The target was a head-tail connector protein from Bacillaceae, or possibly one domain of it, and the binder was a nanobody of 121 residues.

Target sequence: MKDDLLTLCKRQLRFEIDESDQDEDLNFLIESTKEELIKSGVEDDESKMYKRLVVLMVQKAYEGEETPKNLDKSIQALILKLKSW

Starting nanobody: QVQLVESGGGSVQAGGSLRLSCAASGVTGRIVYMGWFRQAPGKQREFVAAIIIWFGGPYYADSVKGRFTITRDNAKNTMYLQMDSLKPEDTAVYYCNAFVSLRKKRGKTYWGQGTQVTVSS

The predicted pose of the binder on its target:
Amino acid sequence: MKDDLLTLCKRQLRFEIDESDQDEDLNFLIESTKEELIKSGVEDDESKMYKRLVVLMVQKAYEGEETPKNLDKSIQALILKLKSW
Amino acid sequence: QVQLVESGGGSVQAGGSLRLSCAASGVTGRIVYMGWFRQAPGKQREFVAAIIIWFGGPYYADSVKGRFTITRDNAKNTMYLQMDSLKPEDTAVYYCNAFVSLRKKRGKTYWGQGTQVTVSS
């Protein structure tokens, strides 16, 4: 099943799913995160793991210092798992 | 109240350079990203460049890569767009924006009033 990244990001940030007034900004963050991941050697393989990584990075960008401290470790672990050799 | 003020627009010959500034004031939340968009008469607004604060990396539209450079002064909440090798097709009103989040609240996008850039042949 493919839930779209916008919906997943809204759930992670605890937005109402039917709330759309930040959709353009969230989509911009999603697309920018994908570009950042390409620079890090991680391409979109449509996997749940990749989608999870994008969602966590968008959360980090949006919440900054308010995110849980172990979020950075989760992001790094997912990058290492998804990174091409 | 968040206010964004653009400056630095003007007229220049093709091949010339301009530097735009966008100063943010009244920010009571966290700036998530700042960026530049442009709109030529009769056309849709298009993305030019942005900085996502947490990632630090600049992002550019393909049409401006290698010619435009976006930077930010963190201490002053001011963003700059250095525009080199300008072409007539860069003629537009340039708008800065900022997406600001509040603690445990939805964010909001703020726009400046725009600054005209005109590039003549």
């Amino acid at each position: 099943m493919k839930d779209d990244l916008l919906t997943l990001c809204k759930r992670q940030l605890r937005f109402e799913i039917d709330e759309s007034d930040q959709d353009e900004d969230l989509n911009f963050l999603i697309e920018s995160t994908k570009e950042e991941l390409i620079k890090s050697g991680v391409e979109d393989d449509e996997s749940k793991m990749y989608k999870r990584l994008v969602v966590l990075m968008v959360q980090k960008a949006y919440e900054g210092e308010e995110t849980p401290k172990n979020l950075d470790k989760s992001i790094q672990a997912l990058i290492l798992k998804l990174k091409s050799w | 109240q968040v206010q964004l003020v653009e400056s630095g627009g003007g007229s220049v010959q093709a091949g010339g350079s301009l530097r735009l500034s966008c100063a943010a004031s009244g920010v009571t939340g966290r700036i998530v990203y700042m960026g530049w968009f442009r709109q030529a008469p009769g056309k849709q607004r298009e993305f030019v460049a942005a900085i996502i604060i947490w990632f630090g990396g600049p992002y550019y539209a393909d049409s401006v890569k290698g010619r435009f450079t976006i930077t930010r002064d963190n201490a002053k909440n001011t963003m700059y767009l250095q525009m080199d090798s300008l072409k007539p097709e860069d003629t537009a009103v340039y708008y800065c924006n900022a997406f600001v989040s509040l603690r445990k609240k939805r964010g909001k996008t703020y726009w400046g009033q725009g600054t005209q850039v005109t590039v003549s042949s």

Residues are numbered sequentially along each chain, not by an antibody scheme. All structures and binding effects here were predicted from computer models, not measured.

The site was mostly helical, with the target's F28, L29, M57, A61 and Y62 offering nonpolar surface among the acidic E19, D25, E36 and E66. The nanobody's Y33, F47, A50 and I52 gathered around target F28. Its CDR2 also reached target A61 and E36, while CDR3 ran past target Q22, D25 and Y62. Each candidate was made from, and compared with, the best design so far, called the template.

## Candidate 1: position 101

The first change was S101→K in CDR3. The serine had rested against target Y62 and hydrogen-bonded to its backbone. Predicted binding was stronger, and this candidate became the template.

The lysine gave up that bond but kept touching Y62 and formed a salt bridge with target E66. Its length and positive charge probably suited this acidic edge of the site. The nanobody's R106 also gained a hydrogen bond to the backbone of target R14.

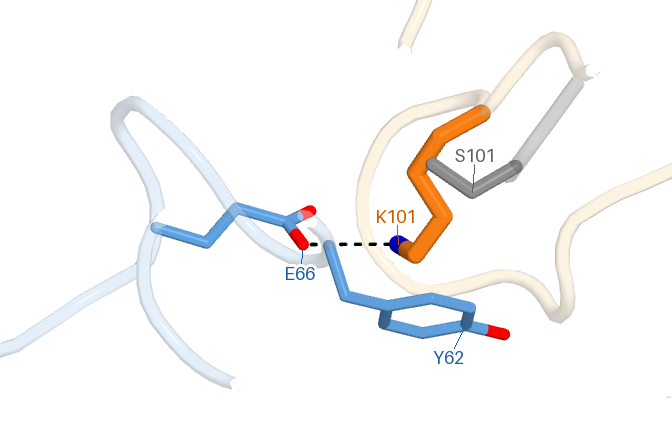
S101→K beside target Y62 and E66, with the old side chain in gray, the new one in orange and target residues in blue. In every panel, a dashed line is a polar contact in that particular model; the discussion ignores those that don't recur across predictions.

## Candidate 2: position 30

R30→N shortened a CDR1 residue that hydrogen-bonded to the backbone of target A61, Y62 and E63. Predicted binding was essentially unchanged, so the template stayed.

Asparagine kept the bonds to A61 and Y62, suggesting that arginine's reach and charge added little here.

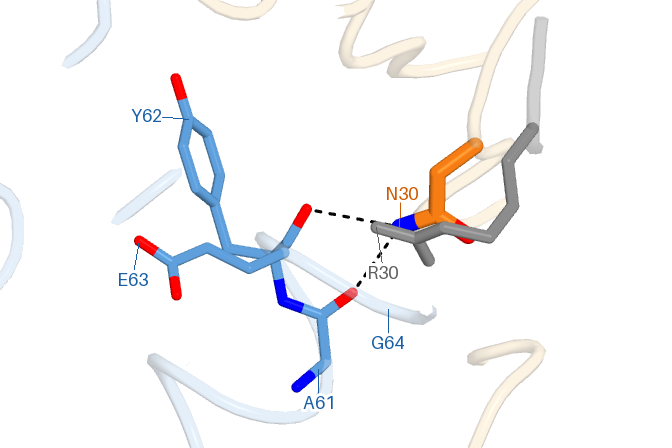
R30→N near target A61, Y62, E63 and G64.

## Candidate 3: position 99

F99→G removed a CDR3 ring that lay against target Q22, D25 and Y62. The candidate came out far behind in the prediction.

No reliable bound arrangement emerged. Glycine probably left a gap in the interface and may also have loosened the loop.

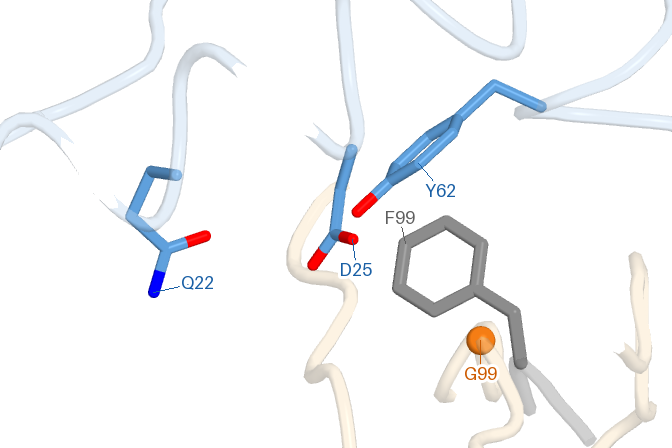
F99→G with target Q22, D25 and Y62.

## Candidate 4: positions 30, 55 and 106

This candidate combined R30→Y, F55→W and R106→P. R30 had bonded to the target backbone, and F55 in CDR2 had touched target T33, E36, M57 and A61. R106 in CDR3 had contacted target R14, F15 and Q22 and paired with E19. The prediction came out about level, and the changes were not kept.

Tyrosine still bonded to the A61 backbone, and tryptophan covered the same residues as phenylalanine. Proline lost the salt bridge and only grazed the target. Either that bridge mattered little or the other changes offset its loss.

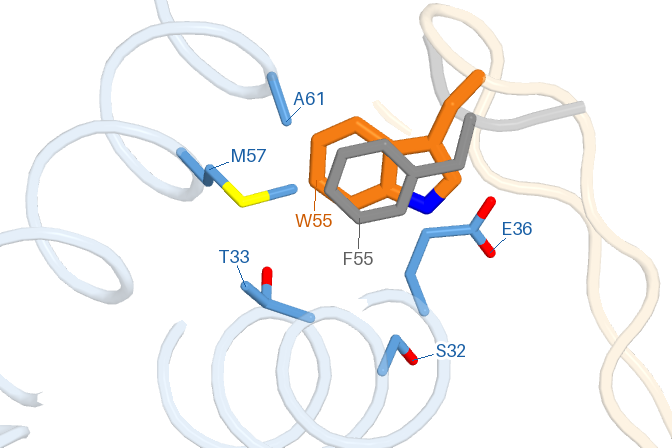
F55→W among target S32, T33, E36, M57 and A61.

## Candidate 5: positions 52, 101 and 107

I52→L, K101→F and G107→Y came together. I52 had touched target F28, L29 and S32, and K101 had paired with target E66. The backbone of G107 had hydrogen-bonded to target Q22 and Y62. Predicted binding was much weaker.

The modelled complex was too uncertain to read contacts from. Losing the lysine's charge or crowding CDR3 with rings could have contributed, but no single change could be blamed.

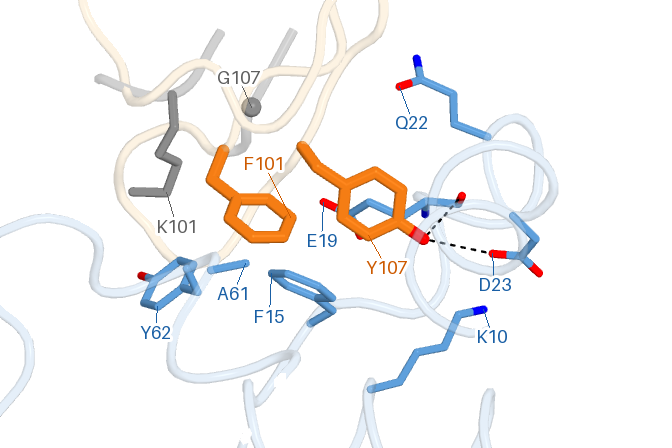
G107→Y and K101→F near target F15, E19, Q22 and Y62.

## Candidate 6: positions 54, 99 and 106

Next came W54→Y, F99→P and R106→K. W54 in CDR2 had leaned on target K60 and A61, F99 on target Q22, D25 and Y62, and R106 on the target loop around E19. The combination was predicted to impair binding.

Tyrosine preserved the tryptophan's contacts, and lysine kept the E19 salt bridge while losing R14 and Q22. Proline touched only D25. Given the earlier glycine result, position 99 was a plausible cause, though it was not isolated.

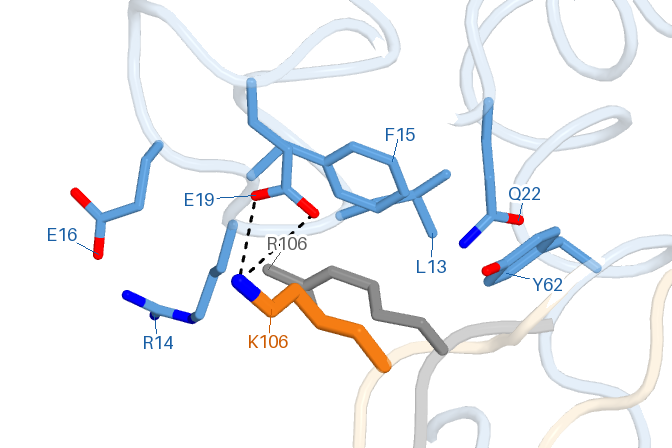
R106→K near target R14, F15, E19 and Q22.

## Candidate 7: positions 30, 52 and 54

R30→N returned alongside I52→V and W54→A. The old residues had contacted, respectively, the target backbone from A61 to E63, target F28, L29 and S32, and target K60 and A61. This candidate was predicted to bind far more tightly and became the template, with all three changes carried forward.

Asparagine bonded to the A61 and Y62 backbone, valine kept F28 and L29, and alanine kept A61. The nanobody's V32 now touched A61 too, but the contacts did not explain so large a gain. Smaller CDR2 side chains may have let the surfaces settle together. R30→N alone had been neutral, but the shares of the changes remained unresolved.

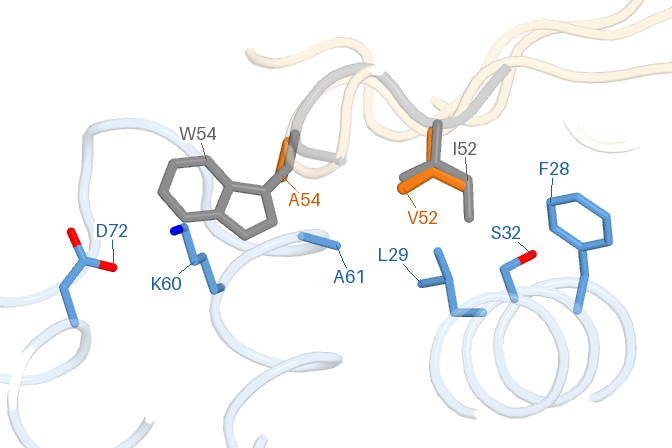
I52→V and W54→A near target F28, L29, S32, K60 and A61.

## Candidate 8: position 105

K105→L replaced a CDR3 lysine that only brushed target Y62. Predicted binding hardly moved, and the template was retained.

Leucine was just as peripheral, which probably explained why swapping charge for a nonpolar side chain mattered so little.

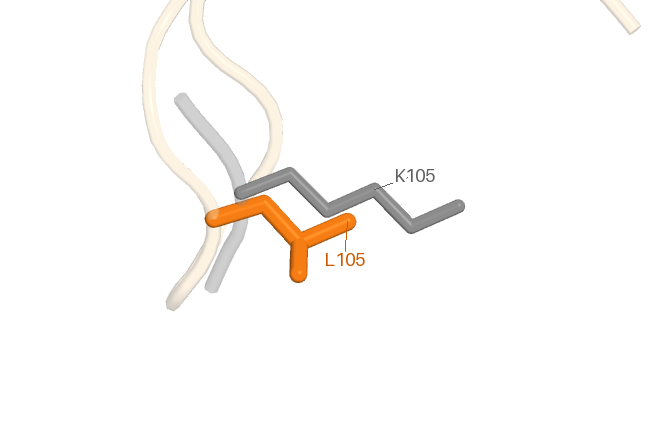
K105→L, with no target residue close enough to be drawn.

## Candidate 9: position 32

V32→Y enlarged a CDR1 residue nestled against target L29, A61 and Y62. The change was predicted to impair binding severely.

The model gave no dependable placement of the nanobody. The space that held valine was probably too tight for an aromatic ring.

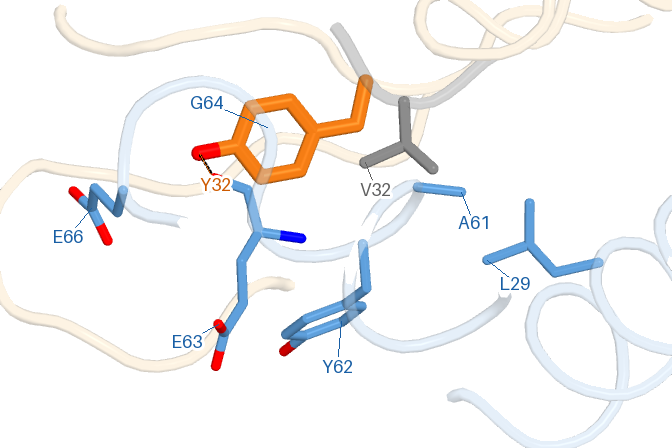
V32→Y beside target L29, A61 and Y62.

## Candidate 10: position 109

T109→I replaced a CDR3 threonine that hydrogen-bonded to target D25. The candidate came out behind in the prediction.

Isoleucine still touched D25 but had no hydroxyl to offer it. A nonpolar group was probably a poor neighbour for that carboxylate.

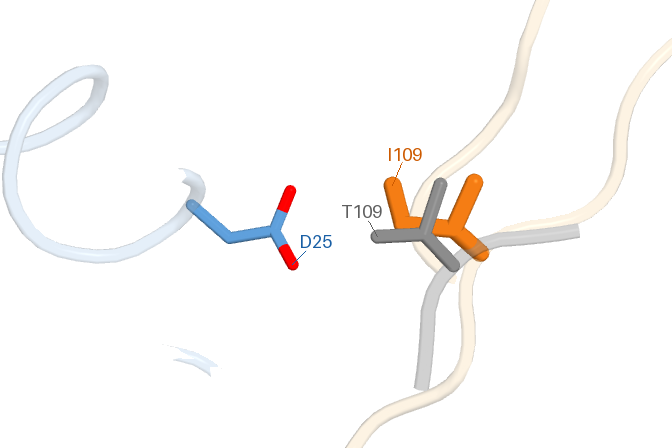
T109→I next to target D25.

## Candidate 11: position 55

F55→L exchanged a ring that spanned target S32, T33, E36, M57 and A61 for a smaller, branched side chain. The resulting nanobody was predicted to bind more weakly.

Leucine reached only S32 and T33, and the nanobody's N30 and V32 also lost contacts. A broad ring seemed necessary to cover this patch, consistent with tryptophan having kept its contacts earlier.

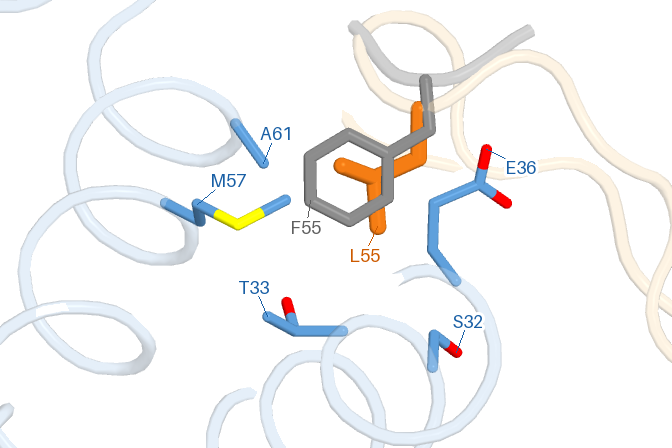
F55→L with target S32, T33, E36, M57 and A61.

## Candidate 12: position 32

V32→T swapped a methyl group for a hydroxyl where the valine met target L29, A61 and Y62. Predicted binding was far weaker.

Threonine touched only L29, and the nanobody's N30 lost its hydrogen bonds. Because threonine and valine are similar in size, polarity was the likely problem. Together with the tyrosine result, this suggested a spot that was both tight and hydrophobic.

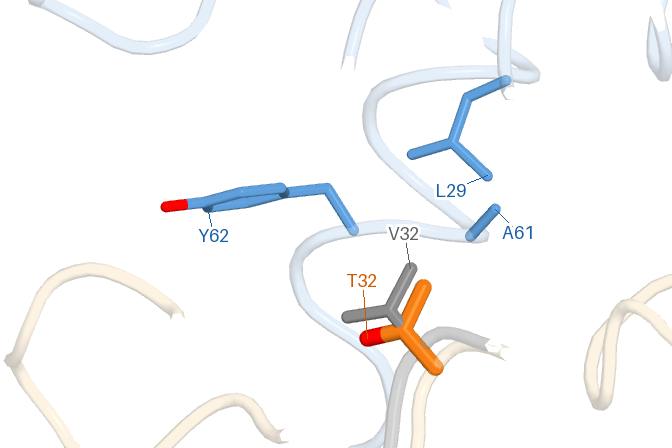
V32→T beside target L29, A61 and Y62.

## Candidate 13: position 99

F99→L altered the residue that now lay against target Q22, D25, L29 and Y62. The candidate finished roughly even with the template in the prediction and was not adopted.

Leucine kept D25 and Y62, whereas proline had lost Y62 and glycine had no side chain to offer. The position apparently needed hydrophobic bulk reaching that tyrosine, but not necessarily a ring.

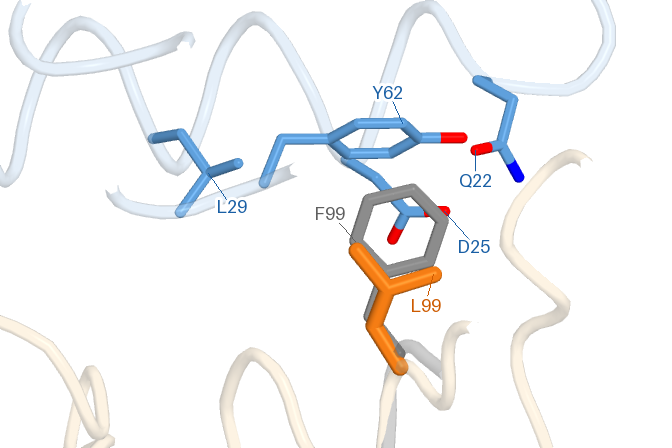
F99→L with target Q22, D25, L29 and Y62.

## Candidate 14: position 107

G107→R added a long side chain where only a backbone hydrogen bond to target Y62 had been. It was predicted to improve binding, and the candidate became the template.

Arginine lay along target F15, Q22 and Y62 and formed a salt bridge with E19, while the nanobody's K101 gained one with target E63. Added surface contact and complementary charge probably outweighed the lost hydrogen bonds of G107 and N30.

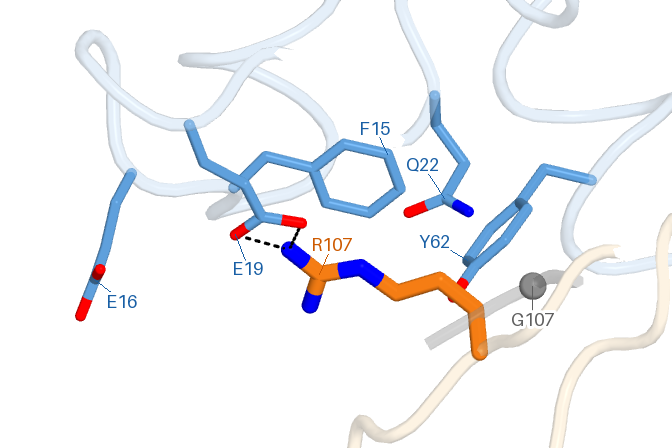
G107→R among target F15, E16, E19, Q22 and Y62.

## Candidate 15: positions 32, 55 and 107

V32→I, F55→S and R107→V were combined. V32 had touched target L29 and Y62, F55 the target patch around M57, and R107 target F15, E19, Q22 and Y62. In the prediction, this candidate fell far behind.

No trustworthy complex was obtained. The changes enlarged a tightly held residue, removed a ring and removed a positive charge, so any or all could have been responsible.

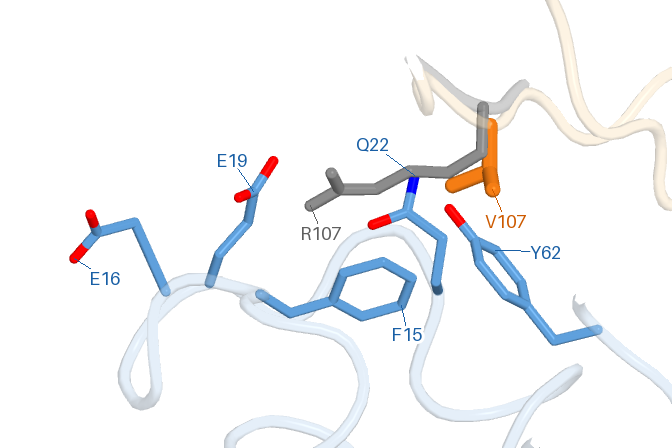
R107→V near target F15, E16, E19, Q22 and Y62.

## Candidate 16: position 109

T109→Y replaced the threonine, which by now hydrogen-bonded to both target Q22 and D25. Predicted binding was much weaker.

The nanobody's position on the target became uncertain. Tyrosine carries a hydroxyl, but probably too far out, on too bulky a ring, to stand in for threonine's. As with isoleucine, a compact polar group seemed to be what was missing.

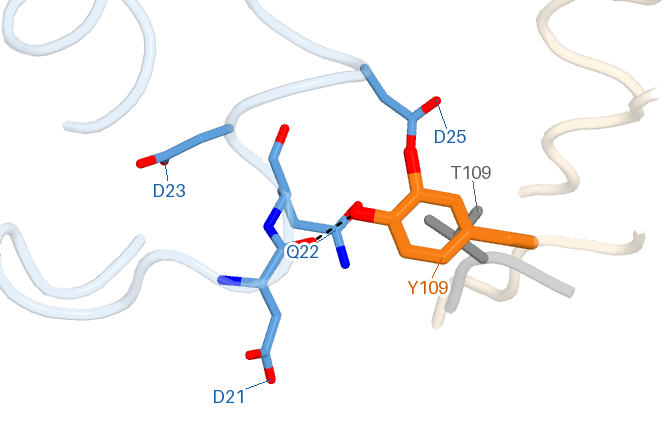
T109→Y near target D21, Q22, D23 and D25.

## Candidate 17: position 58

P58→A changed a CDR2 proline that made no consistent contact with the target. Predicted binding stayed about the same, as did the template.

Alanine made no lasting contact either, and the loop apparently tolerated losing proline's rigidity.

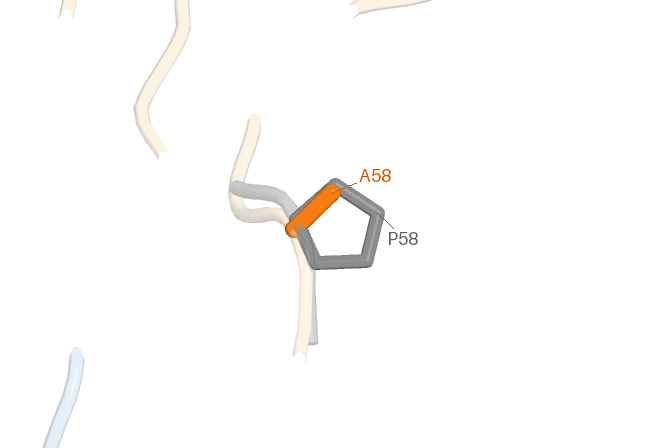
P58→A, with no target residue near enough to be shown.

## The final design and the target's preferences

Candidate 14 was the best overall, carrying R30→N, I52→V, W54→A, S101→K and G107→R. It was predicted to bind far more tightly than the starting nanobody, with a confidently modelled interface.

Final nanobody: QVQLVESGGGSVQAGGSLRLSCAASGVTGNIVYMGWFRQAPGKQREFVAAIVIAFGGPYYADSVKGRFTITRDNAKNTMYLQMDSLKPEDTAVYYCNAFVKLRKKRRKTYWGQGTQVTVSS

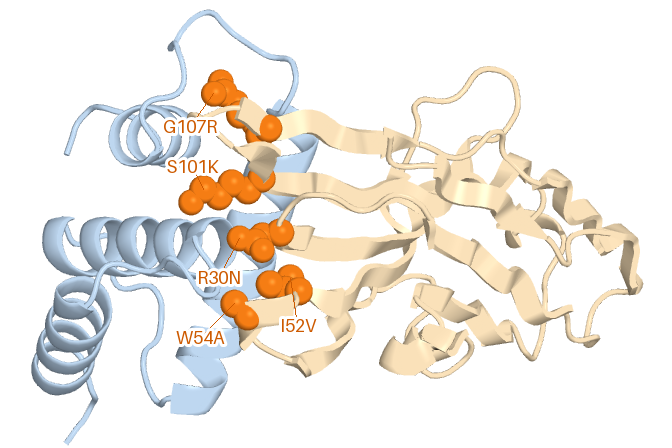
The final complex, with the target in pale blue, the nanobody in pale orange and side chains that differ from the start as orange spheres.

The predictions favored a closely fitted hydrophobic centre. On the nanobody, that meant valine at 32 against target L29 and Y62, an aromatic ring at 55 over target M57 and A61, and phenylalanine or leucine at 99. The smaller V52 and A54 were favored as part of a combination. The nanobody's Y33, F47, A50 and Y59 surrounded target F28, and its F37 and R45 met target E24, but none of these was varied.

Around that centre, the predictions favored partners for the target's acids: lysine at 101 for E63 and E66, arginine at 107 for E19, and threonine at 109 for D25 and Q22. Nanobody positions 30, 58 and 105 tolerated the changes tried. They argued against bulk or polarity at 32, losing the ring at 55, stripping the side chain from 99, and a nonpolar or large residue at 109.